Q: A tryptophan sits in a strand of this site, which also includes a helical face and an acidic loop. The target is a Regulator of ribonuclease activity B domain-containing protein from Pseudomonadota, and the binder is a 72-residue minibinder.

Target sequence: MELVFSMTNSRVSMDWPADADGDVFRRLESNGFDFNKDYAVDYNVDFETWPPVPAALKLLREQYGQIEIYEPDEDGDGYVLFTILGRVTYEGVTSIQRNTSAIMQPYGGICETWGVLH

Starting binder: MSVEVKTTVEPRRDASGRPYLHVSQVFDMVNDEGRRFIYNIRGDALHDVRPVIEAGLRAALRRLRHAREASQ

Co-folded model of the target and the binder:
């Protein structure tokens, strides 16, 4: 356990939530990520069965525009990728994952993976 | 090239109340050109997390490959 005195440090530390998404934000912060820029933020939708039905894909396209469909192969299961250009915020990524998961739940889909290339 | 991963395992229950383990992996990867890729990948297991962790690494490397292709 460590105590951080933000007033005495040469760097400012954000208090990110103690979850997987917060872990990503801690690593971004420690690497000097510029939270005041726009990025292409990738989100993955995984499905219980492959392929997803056309209705699921249609809803994703309606909600997020262009999607990429990656078929299963020897390295991994199939998944669908969509990208949102914008600021990277904890509230933003968690709401996208939550909302997309709710929309995809009737189709066996879940959105719980995201990333950014920076 | 470097790959770092932090793995977190959480006990959870599904909608029917059945227990499972939720595995969350944060991958921090630097390619040979020095560009950094950070991915958060999740998977579930009943009791043995090893296959899920191995699959997570394969999936992370696969998605790194796809991200490179998409940025062309």
């Amino acid at each position: 356990m460590e105590l951080v005195f933000s007033m005495t440090n040469s760097r400012v530390s954000m208090d990110w939530p103690a979850d997987a998404d917060g872990d990503v934000f801690r690593r971004l912060e420690s690497n000097g990520f510029d939270f005041n820029k726009d990025y292409a933020v990738d989100y993955n939708v995984d499905f219980e069965t492959w392929p997803p039905v056309p209705a699921a894909l249609k809803l994703l396209r309606e909600q997020y525009g262009q999607i990429e469909i990656y078929e299963p192969d020897e390295d991994g299961d199939g998944y669908v990728l969509f990208t949102i250009l914008g600021r990277v915020t904890y509230e933003g990524v968690t709401s996208i994952q939550r909302n997309t998961s709710a929309i995809m739940q009737p189709y066996g889909g879940i959105c719980e993976t995201w990333g950014v290339l920076h | 090239m470097s790959v770092e991963v932090k793995t977190t395992v959480e006990p959870r229950r599904d909608a029917s109340g059945r227990p499972y383990l939720h595995v969350s992996q944060v991958f921090d990867m630097v390619n040979d050109e020095g560009r950094r890729f950070i991915y958060n990948i999740r998977g579930d297991a009943l009791h043995d997390v090893r296959p899920v962790i191995e699959a997570g690494l394969r999936a992370a490397l696969r998605r790194l490959r796809h991200a490179r292709e998409a940025s062309q």

How do they meet?

A: The binder's third strand pairs with the backbone of target W114 and V116, its sheet covers the target helix bearing V24 and R27, and its own helix reaches target Y79 and the acidic loop. All structures and binding outcomes here are computed rather than measured. Each variant edits the best binder so far, called the parent sequence, and is compared with it.

Q: Is R42H beneficial, detrimental or neutral?

A: Neutral, by prediction. On the binder's third strand, R42 forms a salt bridge with target D21 and hydrogen bonds to target Q97 and the E112 backbone. Histidine keeps only the packing against E112, so the contacts don't explain the tolerance. The parent sequence stays.

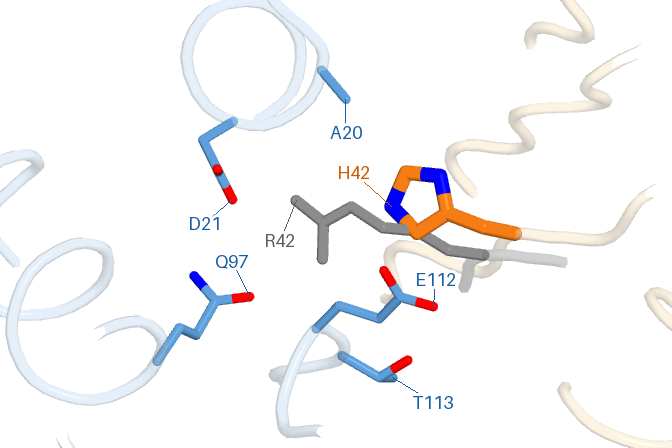
R42H near target D21, Q97 and E112, with the old side chain gray, the new one orange and target residues blue. Each close-up shows one of several predicted models, with close polar atoms joined by dashes; a bond that most other predictions lack is treated as absent in the text.

Q: Would E4R/F37V outcompete the parent sequence?

A: Plausibly not; they are modelled as evenly matched. On the first strand, E4R turns a salt bridge with target R27 into a meeting of like charges. On the third, valine touches target L117 as phenylalanine does. Binder D28 gains a hydrogen bond to target N31, which may compensate.

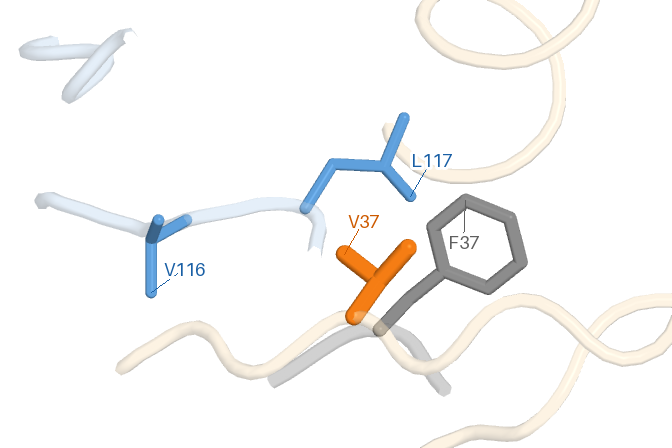
F37V beside target V116 and L117.

Q: R63F/H66W and the parent sequence bind about equally: true or false?

A: False; the variant is predicted to bind worse. In the parent's helix, R63 pairs with target D46 and H66 hydrogen bonds to target Y79. Bulky aromatics may suit these polar partners poorly, but the variant cannot be placed reliably, and neither edit can be blamed alone.

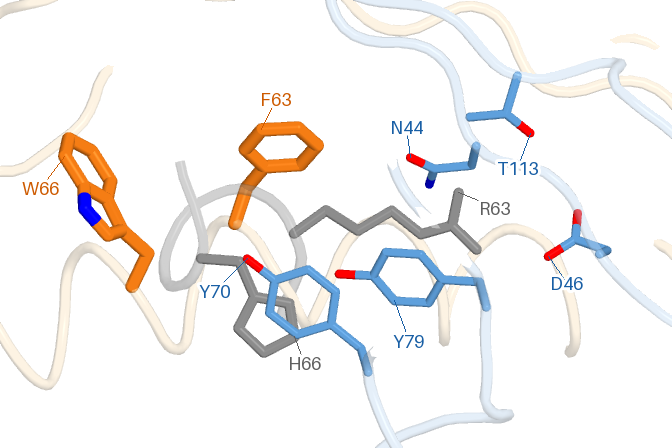
R63F/H66W with target N44, D46, Y70 and Y79.

Q: If F37M/I41T were built, would it beat the parent sequence?

A: Probably not; they are expected to be even. Both edits lie in the third strand. Methionine preserves a nonpolar contact with target L117, while binder position 41 only grazes target T113 with either side chain.

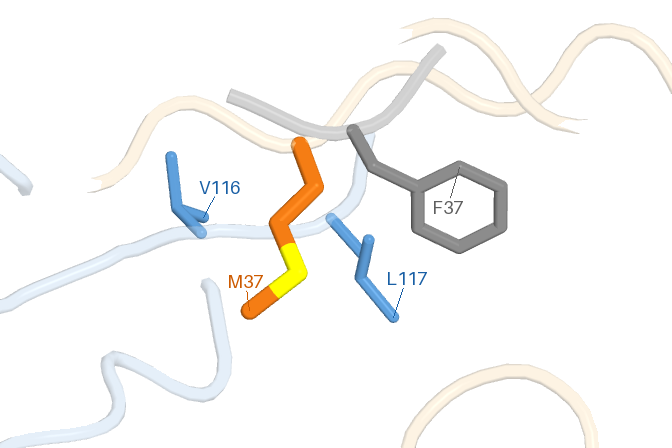
F37M beside target V116 and L117.

Q: What does I38Y/R62Y do to binding strength?

A: Predicted strength decreases. Binder I38 nestles against target V24 and L28, while binder R62 grips the acidic loop through target D73 and the backbone of E71 and D77. Tyrosine might crowd the first spot and lacks the charge for the second, but the variant's placement is too uncertain to tell.

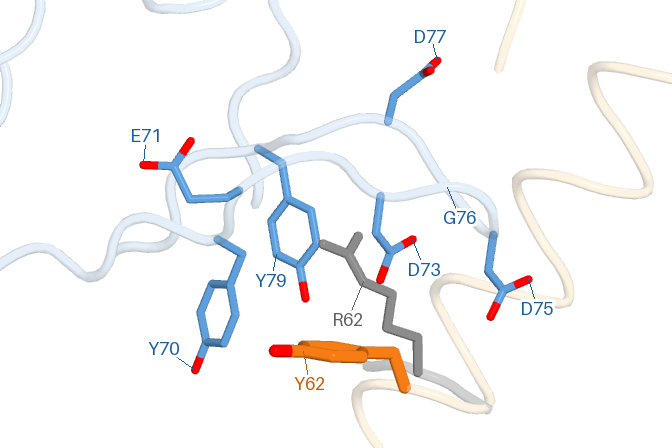
R62Y with target E71, D73, D75 and D77.

Q: Which label fits N40V: beneficial, detrimental or neutral?

A: Beneficial, by a large predicted margin. This third-strand position gives up a hydrogen bond to target D21, keeps its backbone pairing, and now rests against target W114 as well as V24. Valine favors strands and probably suits this nonpolar patch better than an amide does. N40V is carried forward.

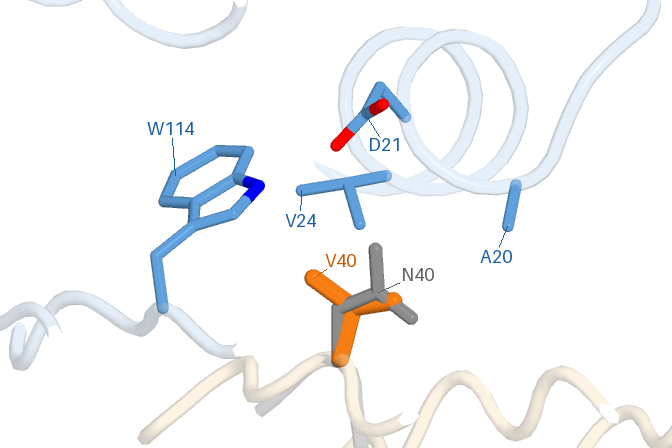
N40V among target A20, D21, V24 and W114.

Q: Would Y39W outcompete this new parent sequence?

A: Plausibly not; the predictions are level. On the third strand, tryptophan adds contact with target D42 and G115 but loses tyrosine's hydrogen bond to target N44, and binder F37 loses some packing. The changes may cancel.

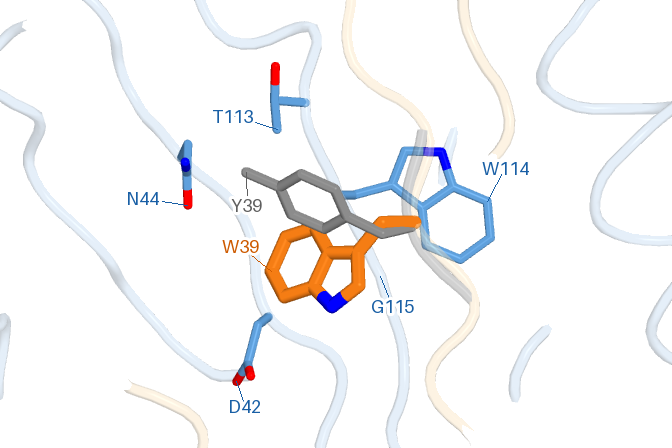
Y39W with target D42, N44, T113, W114 and G115.

Q: True or false: D28Y leaves binding about the same?

A: False; modelled binding is worse. On the binder's second strand, D28 forms a salt bridge with target R27 and a hydrogen bond with target N31. Tyrosine still leans on R27 and bonds to the target D23 backbone, apparently a poor exchange for those polar links.

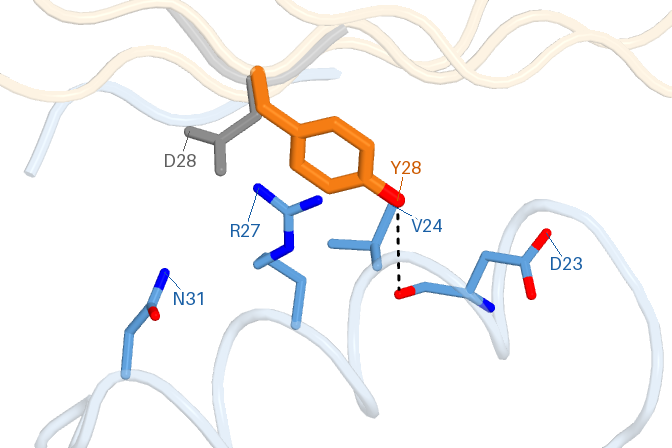
D28Y near target D23, R27 and N31.

Q: Supposing S71Y were made, would it beat the parent sequence?

A: Probably not; a tie is predicted. Near the end of the binder's helix, serine has no lasting target contact, and tyrosine merely brushes target L117.

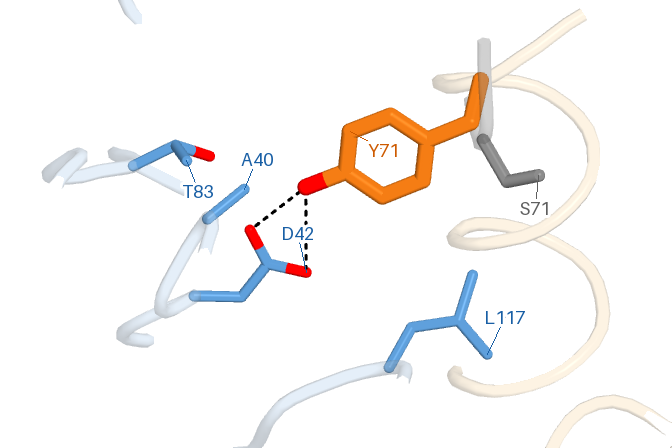
S71Y with target A40, D42, T83 and L117.

Q: How does D28E affect binding strength?

A: It is computed to decrease. Glutamate retains the bonds to target R27 and N31 but no longer packs against R27, and binder R36, F37 and I38 each lose some packing. Together with D28Y, this suggests that aspartate's short reach matters, and that charge alone is insufficient.

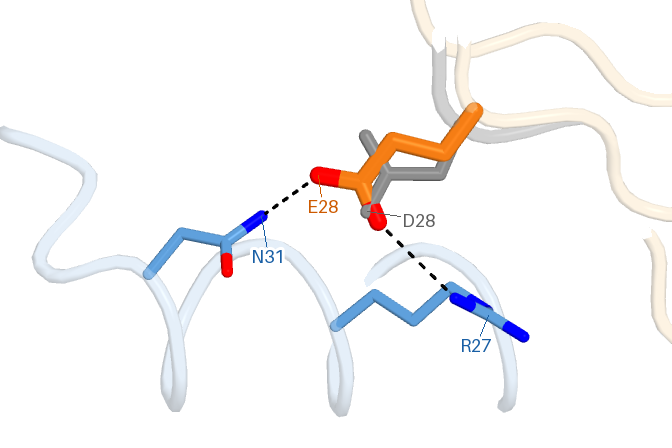
D28E beside target R27 and N31.

Q: Would you call R35T beneficial, detrimental or neutral?

A: Neutral, as modelled. Early in the third strand, arginine lies against target L117, which threonine hardly reaches. Binder R36 also loses a backbone hydrogen bond to target H118. These contacts seem dispensable.

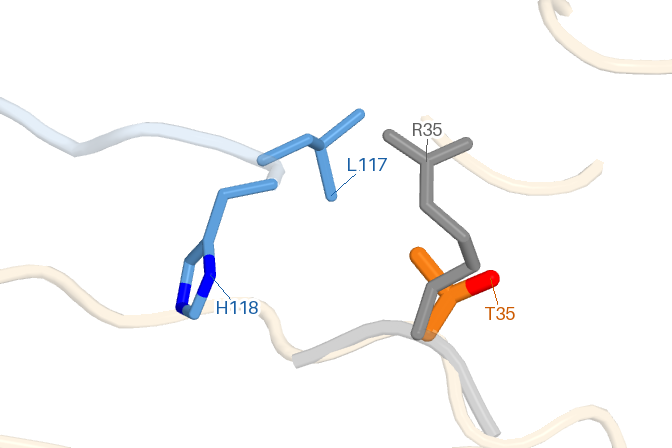
R35T near target L117 and H118.

Q: Would R42S outcompete the parent sequence?

A: No, it is predicted to lose by a wide margin. Serine touches target E112 but drops arginine's polar links to target D21, Q97 and E112, and binder D28 and R36 lose contacts too. Histidine's tolerance suggests that bulk may count, although that comparison uses a parent without N40V.

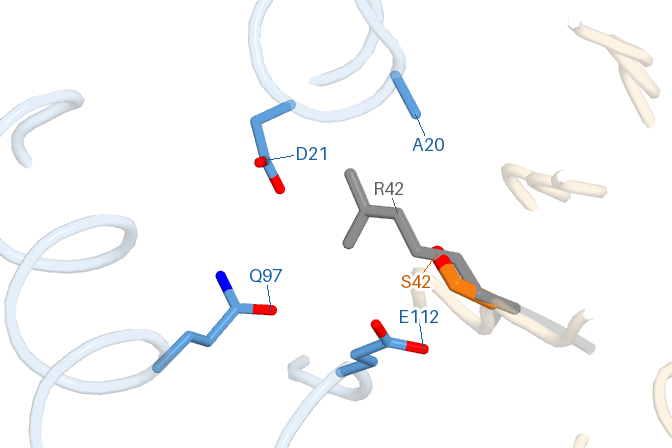
R42S with target D21, Q97 and E112.

Q: F37K/R65P binds about as well as the parent sequence: true or false?

A: False; it is expected to bind worse. Lysine keeps contact with target L117 but loses G115 and V116. Proline removes the salt bridge to target D75 and may distort the binder's helix. Either edit could be responsible.

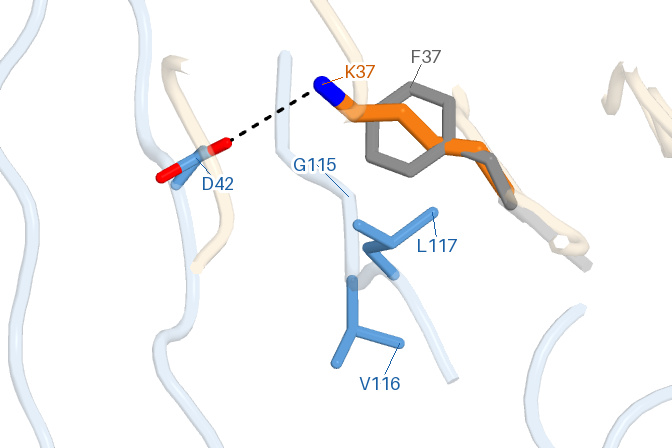
F37K beside target G115, V116 and L117.

Q: If V26M/R65K were built, would it come out ahead?

A: Probably not; it falls short in the prediction. On the second strand, methionine keeps target V24 but trades target A20 for R27. Lysine preserves the salt bridge to target D75. The longer methionine may fit poorly, but its effect isn't isolated.

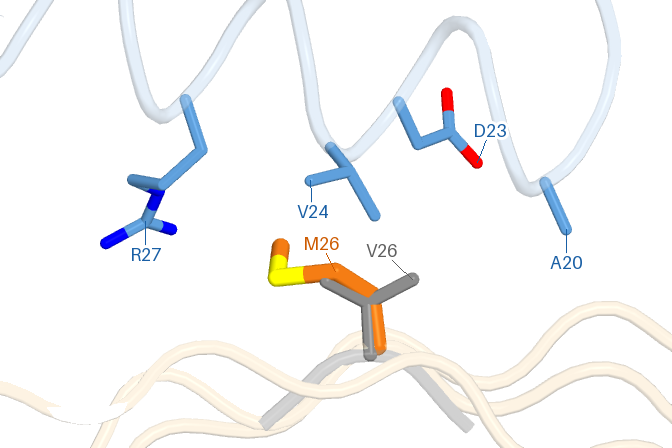
V26M among target A20, D23, V24 and R27.

Q: What is the impact of I38V on binding strength?

A: Predicted strength increases. Valine keeps the backbone bond to target V116 and the contacts with target V24 and L28, while exchanging target H118 for R27. Binder V26 also reaches target D23, so the smaller side chain may let the sheet settle against the target helix. I38V joins the parent sequence.

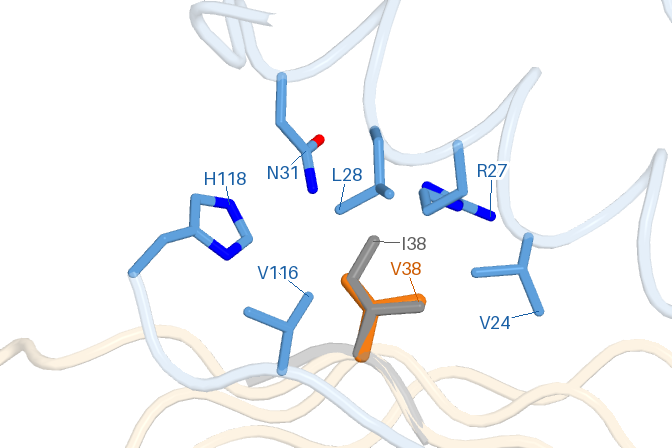
I38V with target V24, R27, L28, V116 and H118.

Q: Is E4D beneficial, detrimental or neutral?

A: The prediction is neutral. Either acid on the binder's first strand forms the salt bridge with target R27, so length seems unimportant here.

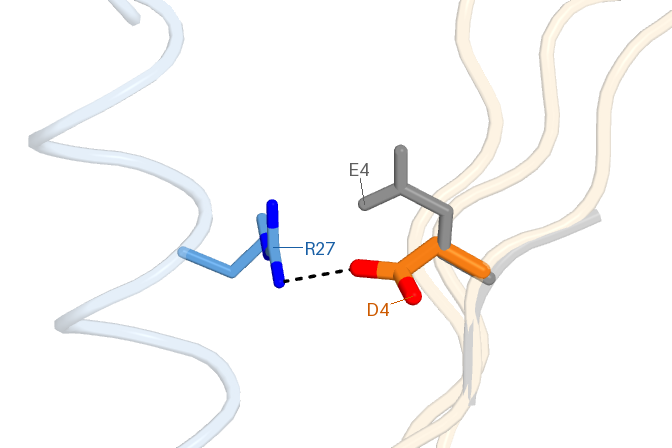
E4D beside target R27.

Q: Would D28Y/F37D win against the parent sequence?

A: No, it is expected to lose. Tyrosine again forfeits the salt bridge to target R27 and the hydrogen bond to target N31. Aspartate at binder position 37 keeps target L117 but loses G115 and V116. Since D28Y alone is unfavorable in the preceding parent, F37D's share is unclear.

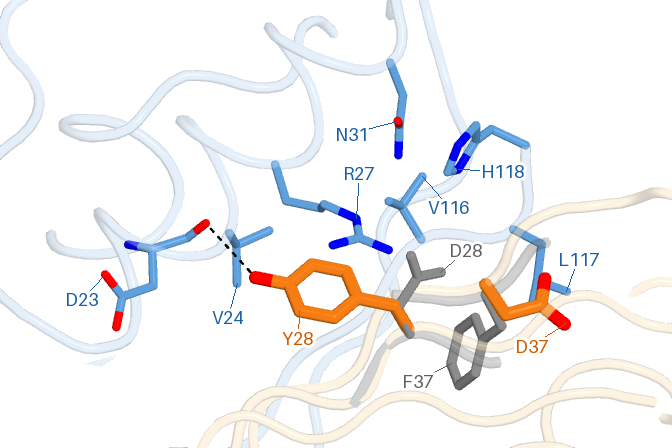
D28Y/F37D with target D23, R27, N31, V116 and L117.

Q: Y39M/R68L and the parent sequence bind about equally: true or false?

A: False; the variant is predicted to bind better. Methionine only skims the target, giving up tyrosine's hydrogen bond to target N44. In the binder's helix, leucine rests on target L117, whereas arginine has no stable contact. Binder R63 also shifts from target D42 to N44 and D46. The added nonpolar contact and this rearrangement may both help, so neither edit gets sole credit. Both are carried forward.

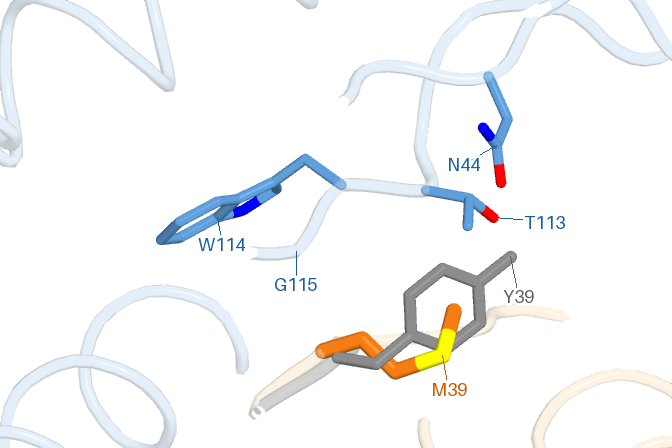
Y39M near target N44, T113, W114 and G115.

Q: How does R42E change binding strength?

A: Modelled strength decreases. Glutamate loses the links to target D21, Q97 and E112 and touches target A20 instead, plausibly repelled by the nearby acids. Binder R65 also loses its salt bridge with target D75. The edit is left behind.

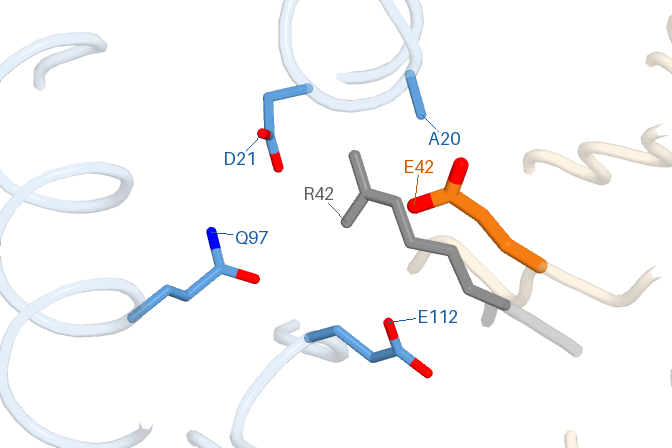
R42E with target A20, D21, Q97 and E112.

Q: Which design is best overall?

A: The one carrying I38V/Y39M/N40V/R68L. It is predicted to bind far better than the start, with a confidently modelled interface.

Its sequence: MSVEVKTTVEPRRDASGRPYLHVSQVFDMVNDEGRRFVMVIRGDALHDVRPVIEAGLRAALRRLRHALEASQ

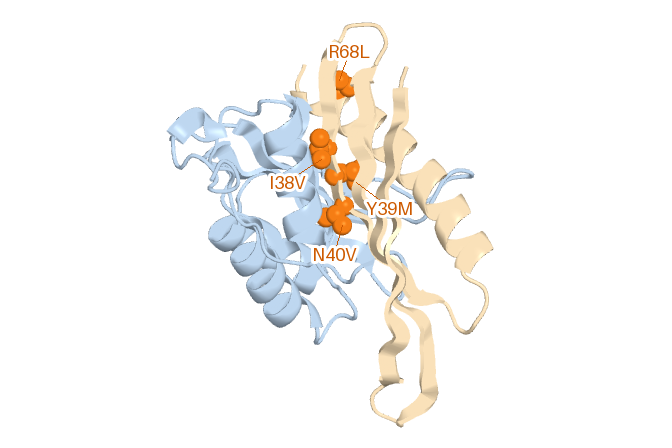
The whole final complex, with the target pale blue, the binder pale orange and side chains that differ from the start as orange spheres.

Q: What does this target want from a binder?

A: The predictions favor a strand paired with target W114 and V116, with compact, nonpolar valines at binder positions 38 and 40 facing the patch around target V24. Around that core, they favor a short acid at binder 28 for target R27 and N31, and arginine at binder 42 for target D21 and Q97.

In the binder's helix, the favored design keeps R62 and R65 at the acidic loop, R63 by target D46 and H66 against target Y79, though these positions are only edited in pairs. Binder M39 and L68 are likewise favored together.

Binder positions 4, 35, 41 and 71 tolerate the edits tried, and 37 accepts other nonpolar residues. The predictions discourage longer side chains at binder 28, serine or glutamate at 42, and the combinations that put bulky aromatics or proline in place of the helix's polar contacts.